# Reshaping a nanobody against an EthD domain-containing protein

The surface our nanobody covers is mostly helical, a patch of hydrophobic side chains mixed with charged ones. It belongs to an EthD domain-containing protein from leotiomyceta. Every structure and binding effect here is computed; none has been measured.

The target: MIRLGIYVKRHPSLTSEEFHERWSKVHGVLVKGWLAEKGIYRYTQYHTPPEMTSQTLGIHDGAGILDFDGHAEVTVPNIDVLKKLVEDNFFSEFAKPDEAALVDLSSVMRTIGYEEIHIDQGKVIEI

The starting nanobody: QVQLQESGGGLVQAGGSLRLSCAASGNIDEIEYMGWYRQAPGKEREFVAAIDVLGDTGYADSVKGRFTISRDNAKNTVYLQMNSLKPEDTAVYYCASNAIPYWGQGTQVTVSS

Predicted structure:
Amino acid sequence: MIRLGIYVKRHPSLTSEEFHERWSKVHGVLVKGWLAEKGIYRYTQYHTPPEMTSQTLGIHDGAGILDFDGHAEVTVPNIDVLKKLVEDNFFSEFAKPDEAALVDLSSVMRTIGYEEIHIDQGKVIEI
Amino acid sequence: QVQLQESGGGLVQAGGSLRLSCAASGNIDEIEYMGWYRQAPGKEREFVAAIDVLGDTGYADSVKGRFTISRDNAKNTVYLQMNSLKPEDTAVYYCASNAIPYWGQGTQVTVSS
Repeated sequence: MIRLGIYVKRHPSLTSEEFHERWSKVHGVLVKGWLAEKGIYRYTQYHTPPEMTSQTLGIHDGAGILDFDGHAEVTVPNIDVLKKLVEDNFFSEFAKPDEAALVDLSSVMRTIGYEEIHIDQGKVIEI
Repeated sequence: QVQLQESGGGLVQAGGSLRLSCAASGNIDEIEYMGWYRQAPGKEREFVAAIDVLGDTGYADSVKGRFTISRDNAKNTVYLQMNSLKPEDTAVYYCASNAIPYWGQGTQVTVSS
């Protein structure tokens, strides 16, 4: 399984609250049925508003905190799923324009890799 | 800067029809698409249908063939024609756009069996 991470800052026209509400309740709801239909195995939104960031300062020895408002992760069985997704008309007609209103597109950074699950829901996974 | 106003909800018998309206005002040049979402009691909000400025449409699978989204450019209004309504279509329907970060009040649709 291939995992794509997409790290973003919010569009400058949005407050933190507006970004997190819109991402969760508008953008996520717009795309999640379509993503599942097109073969996305897992889609998650990782929200990092400032109040969450401050909760861990005493734990990580002041180690650097990435300056993003959040990141999305999609898991796919192969890269062709991602290629077909961006070629689908729903992407260009709805998903992309909604993303452009939500995100500072110049801020987007990506990771591409794979996931190993060693513990899931508190249970050791033998891999 | 963009305002959306939903209307047209009501009570209807199963198998019936209803048309929802969403009027847009303000900086409408910022709109690239408008769409409908719905939320039934105790359920997550879900996507229903959307239409872009070119008139291209997208639908959730649960409503394909029964619901039709359309646009009147002269009135800056999007319509959702809902036919063959089922009790599971009962929800508050919300209009949304790429240009608005928040939800309006919505319009209640109730389908009785």

Numbering runs sequentially along each chain, without an antibody scheme. The binder's framework residues Tyr37, Phe47 and Trp103 together cover the target's Lys25, Val26, Val29, Leu30 and Phe90. CDR1 and CDR2 meet the target's Glu93, Phe94, Pro97 and Asp98, while the CDR3 backbone hydrogen-bonds to its Arg22.

Every substitution is in the binder, and each trial builds on the baseline, our best design so far.

## Trial 1: methionine in place of Glu32, tyrosine in place of Asp52

We flag this pair as probably binding more loosely than the baseline. Glu32, in CDR1, rests on the target's Pro97, and Asp52, in CDR2, sits near the like charge of its Glu93. The variant has no reliable pose, so we cannot say which substitution matters.

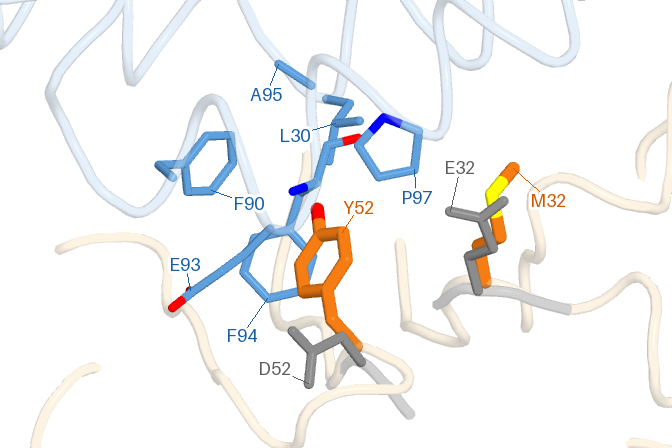
Met32 and Tyr52, overlaid on the baseline pose near the target's Glu93, Phe94 and Pro97, with old side chains gray, new ones orange and target residues blue. Dashes in these pictures mark polar contacts in a single prediction; the description keeps to bonds found in a majority of the models.

## Trial 2: leucine in place of Ala50

Leucine versus the baseline: weaker predicted binding. Ala50, in CDR2, lies against the target's Phe94, and with leucine the model cannot settle on a pose. Perhaps there is room for little more than a methyl group.

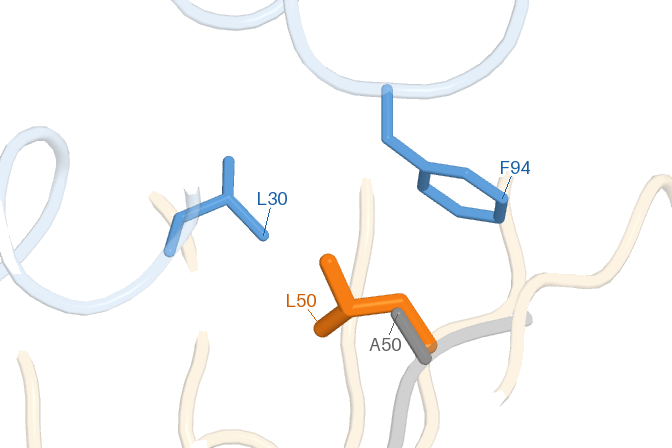
Leucine in place of Ala50, beside the target's Leu30 and Phe94.

## Trial 3: isoleucine in place of Asp56

Against the target, isoleucine makes for a worse predicted binder. Asp56, in CDR2, touches the target's Glu93, acid against acid. The variant's placement is uncertain, but simply removing that charge is apparently not enough.

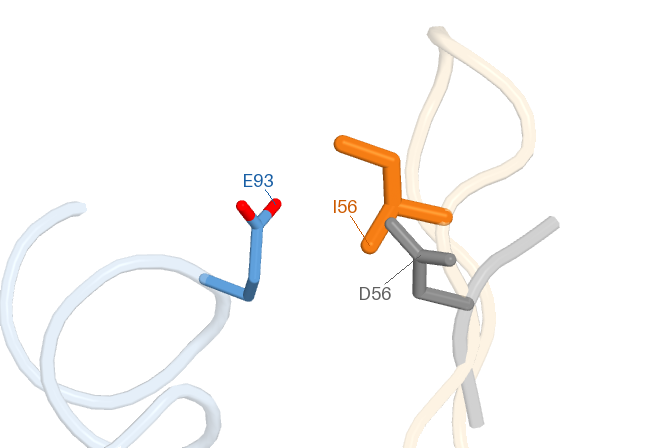
Isoleucine in place of Asp56, beside the target's Glu93.

## Trial 4: phenylalanine in place of Ala50

The phenylalanine variant shows reduced binding in the model. A ring could in principle stack on the target's Phe94, where alanine packs, but no dependable pose emerges. As with leucine, crowding is a reasonable inference.

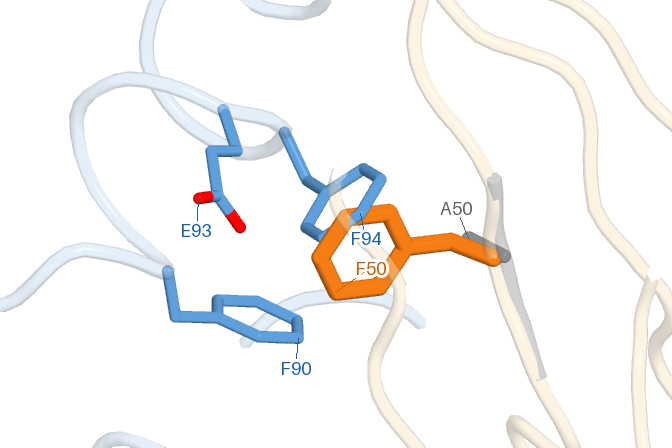
Phe50, overlaid on the baseline pose near the target's Phe90, Glu93 and Phe94.

## Trial 5: isoleucine in place of Glu32, phenylalanine in place of Asp56, tryptophan in place of Ile100

These three together are probably looser than the baseline. They put hydrophobic side chains where the binder meets the target's Pro97, Glu93 and, through the backbone of Ile100 in CDR3, Arg22. Without a trustworthy pose, the cause stays open.

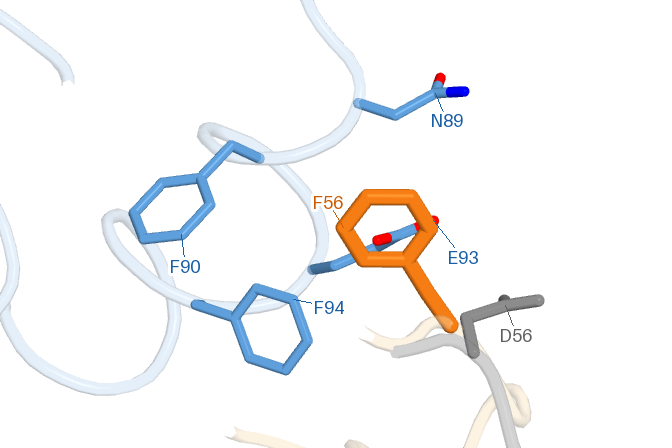
Phe56, overlaid on the baseline pose near the target's Phe90, Glu93 and Phe94.

## Trial 6: histidine in place of Tyr33, tryptophan in place of Ile51, lysine in place of Asp56

Set against the baseline, this trio is predicted weaker. Tyr33, in CDR1, packs against the target's Phe94 and Asp98 and hydrogen-bonds to the latter; Ile51, in CDR2, only grazes Phe94. Lysine could complement the target's Glu93, but the pose is unresolved and we cannot judge it separately.

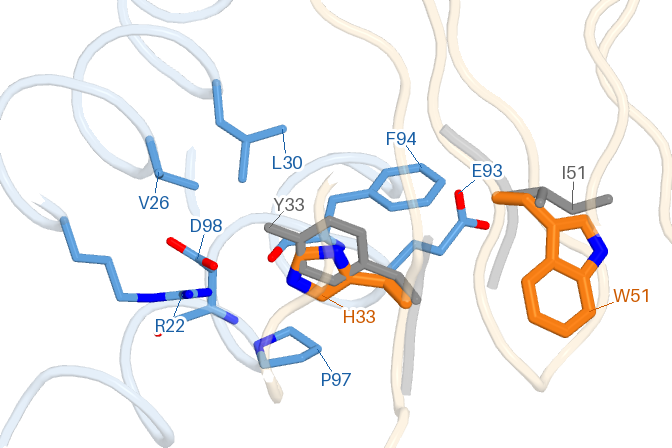
His33 and Trp51, overlaid on the baseline pose near the target's Phe94 and Asp98.

## Trial 7: histidine in place of Glu32, glutamine in place of Ile51, aspartate in place of Ile100

This combination makes for a worse binder, by prediction. It swaps the side chain on the target's Pro97 and turns two hydrophobic residues polar. We have no convincing pose, and so no contacts to explain the result.

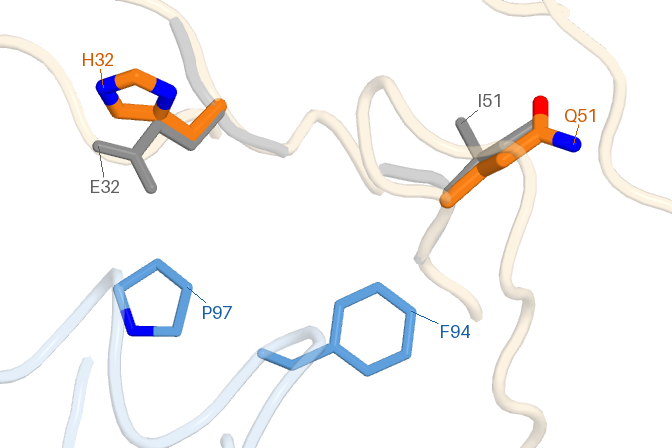
His32 and Gln51, overlaid on the baseline pose near the target's Phe94 and Pro97.

## Trial 8: leucine in place of Tyr33, asparagine in place of Asp52

This double variant shows reduced predicted binding. Asparagine removes a negative charge near the target's Glu93, while leucine cannot make tyrosine's hydrogen bond to the target's Asp98. The pose is again uncertain, and the effects cannot be separated.

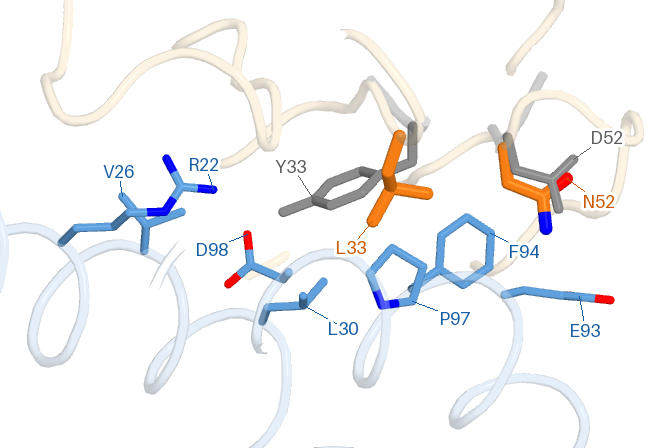
Leu33 and Asn52, overlaid on the baseline pose near the target's Glu93, Phe94 and Asp98.

## Trial 9: asparagine in place of Asp52, arginine in place of Asp56

We flag this pair as probably tighter than the baseline. Before, two aspartates faced the target's Glu93. Now Asn52 packs against the target's Phe94, and Arg56 lies along Glu93 and forms a salt bridge with it. Trading repulsion for attraction plausibly explains the gain, though neither substitution is tested alone. Both go into the baseline.

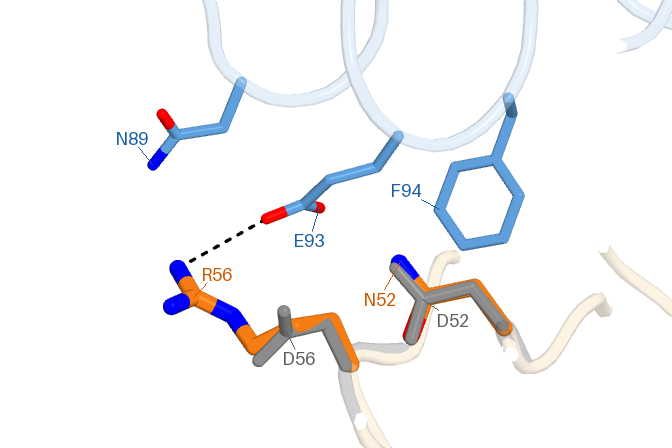
Asn52 and Arg56 in place of the aspartates, beside the target's Glu93 and Phe94.

## Trial 10: threonine in place of Asn98

Threonine versus the baseline: stronger predicted binding. In these two models, either side chain at this CDR3 position merely brushes the target's Arg22, Pro97, Asp98 and Ala101, so contacts do not explain the gain. We keep Thr98.

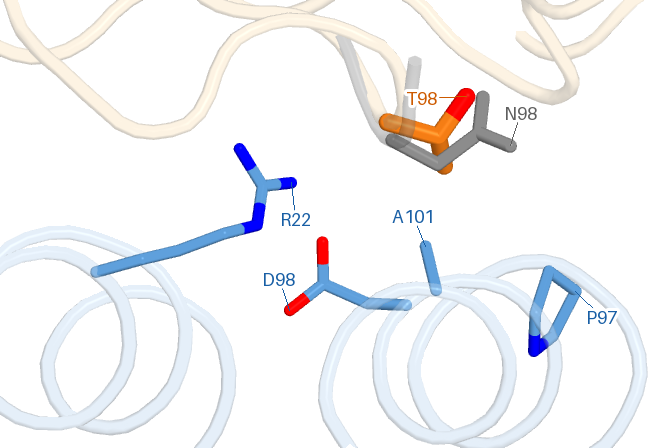
Threonine in place of Asn98, near the target's Arg22, Pro97, Asp98 and Ala101.

## Trial 11: phenylalanine in place of Thr98

Against the target, phenylalanine makes for a far worse predicted binder. Where threonine touched lightly, it packs against the target's Ala101 and makes a backbone hydrogen bond to Arg22. But the binder's Glu32 loses the target's Pro97. The ring may disturb neighboring loops; extra local contact does not guarantee a better interface.

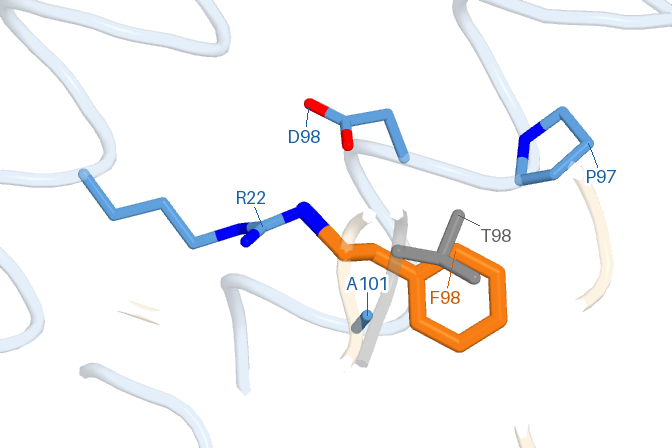
Phenylalanine in place of Thr98, near the target's Arg22 and Ala101.

## Trial 12: tryptophan in place of Glu32, isoleucine in place of Asn52

This variant shows sharply reduced binding in the model. The original residues rest on the target's Pro97 and Phe94, respectively. More hydrophobic replacements might seem to suit those partners, yet no credible pose results, and either could be responsible.

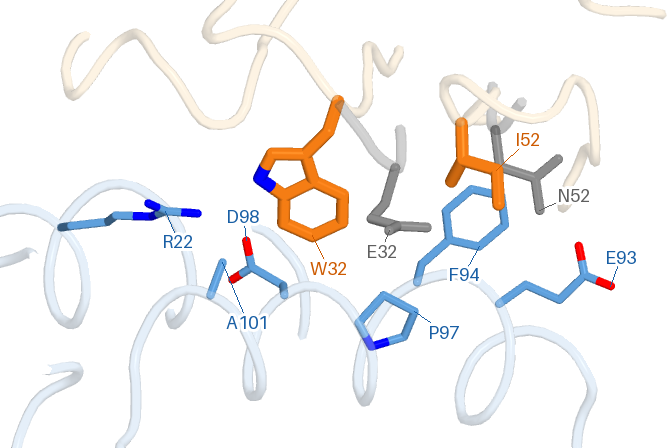
Trp32 and Ile52, near the target's Glu93, Phe94 and Pro97.

## Trial 13: serine in place of Glu30, alanine in place of Gly58

These two are probably tighter than the baseline. Position 30, in CDR1, has no stable target contact before or after. In CDR2, Gly58 hardly reaches the target's Phe94, whereas alanine packs against both Phe90 and Phe94. Its methyl group may fill a small gap, though serine could contribute too. We carry both forward.

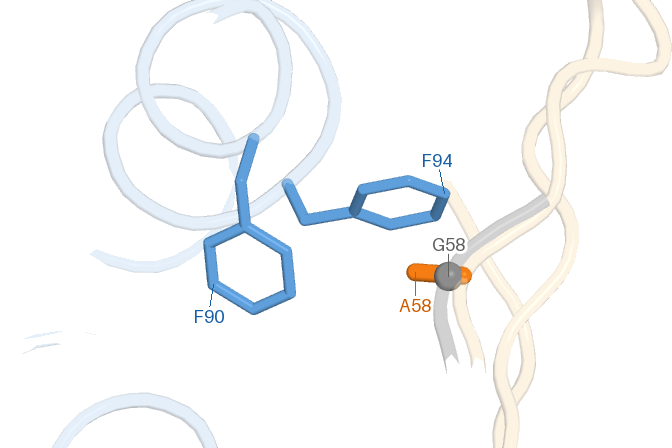
Alanine in place of Gly58, beside the target's Phe90 and Phe94.

## Trial 14: leucine in place of Tyr33

Leucine versus the baseline: about equivalent in predicted binding. It still packs against the target's Phe94 and Asp98, but gives up tyrosine's hydrogen bond and its contact with the target's Leu30. The binder's Glu32 also leaves Pro97. Those interactions appear dispensable here, and the baseline stands.

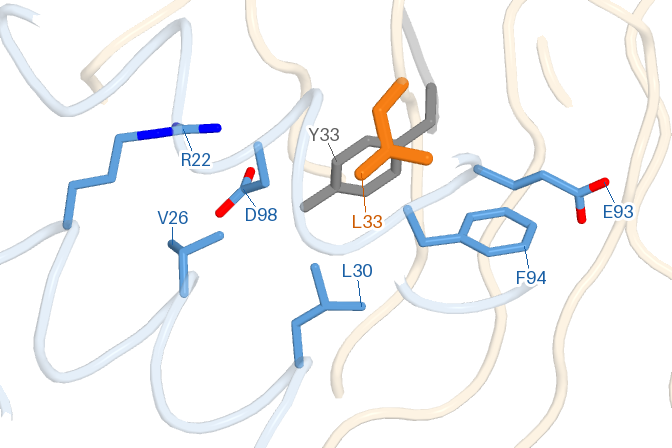
Leucine in place of Tyr33, near the target's Leu30, Phe94 and Asp98.

## Trial 15: phenylalanine in place of Ile51

Phenylalanine makes for a much worse predicted binder. Isoleucine scarcely touches the target's Phe94, and the variant cannot be placed reliably. Since the tryptophan and glutamine combinations also fared worse, isoleucine may support the shape of CDR2.

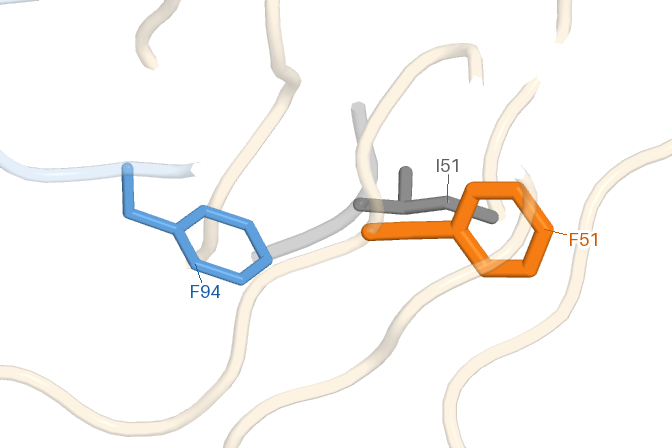
Phenylalanine in place of Ile51, near the target's Phe94.

## Trial 16: aspartate in place of Glu32, leucine in place of Tyr33

This variant shows reduced predicted binding. The shorter aspartate has no lasting contact where glutamate met the target's Pro97. Leu33 retains only the target's Phe94, which the binder's Asn52 loses. Leucine alone was neutral on this baseline, so aspartate seems to be the liability, at least beside leucine.

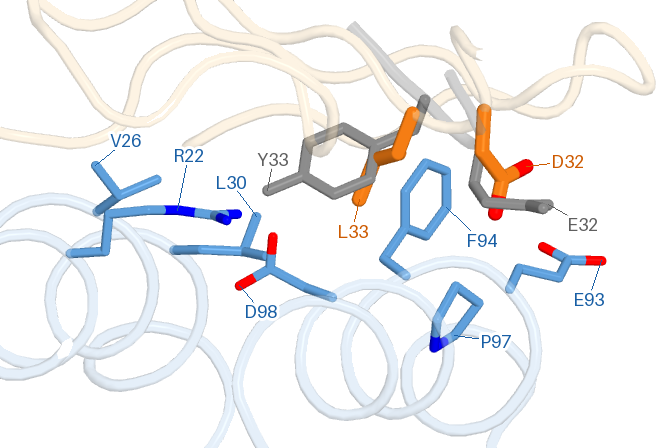
Asp32 and Leu33, near the target's Phe94, Pro97 and Asp98.

## Trial 17: leucine in place of Tyr33, threonine in place of Met34, tyrosine in place of Ile100

We flag this trio as probably tighter than the baseline. Leu33 gives up the target's Leu30 and Asp98 but packs against Phe94 and Pro97, which the binder's Glu32 releases. Position 34, in CDR1, makes no steady contact either way, and Tyr100 preserves the backbone hydrogen bond to the target's Arg22.

Elsewhere, the binder's Arg45, Ala96 and Thr98 gain packing on the target's Val29, Val26 and Asp98, respectively. That suggests a slight reseating of the whole interface, which we cannot credit to one substitution. All three stay.

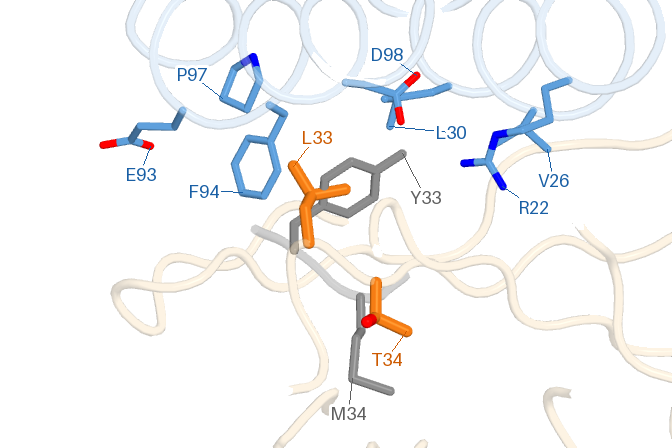
Leu33 and Thr34, near the target's Leu30, Phe94, Pro97 and Asp98.

## What this target wants

The trial 17 design is our best, predicted to bind far better than the start, with a confidently modelled interface. It carries Ser30, Leu33, Thr34, Asn52, Arg56, Ala58, Thr98 and Tyr100.

The final nanobody: QVQLQESGGGLVQAGGSLRLSCAASGNIDSIELTGWYRQAPGKEREFVAAINVLGRTAYADSVKGRFTISRDNAKNTVYLQMNSLKPEDTAVYYCASTAYPYWGQGTQVTVSS

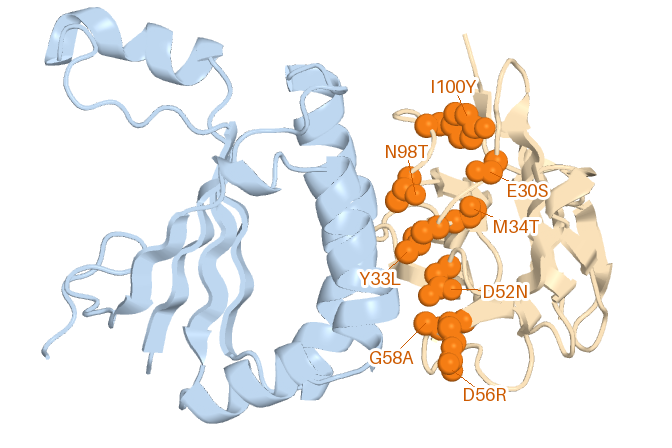
The whole final complex, with the target pale blue, the binder pale orange and side chains that differ from the start as orange spheres.

The predictions favor close, modestly sized packing around the target's Phe90, Phe94 and Pro97: alanine at binder positions 50 and 58, with leucine or tyrosine at 33. Facing the target's Glu93, they favor neutral Asn52 paired with positive Arg56.

The binder's Tyr37, Arg45, Phe47 and Trp103, never varied here, cover the target's helix from Lys25 to Leu30, joined by Ala96. The backbones of Ser97 and Tyr100 hold the target's Arg22, and a compact threonine suits binder position 98.

The predictions argue against bulk at binder positions 50 and 98, against replacing Ile51, and against a pair of acids facing the target's Glu93. Every combination replacing the binder's Glu32 also fared worse, although none changed it alone. Above all, they favor side chains matched to the available space and charge over ones that are simply larger or more hydrophobic.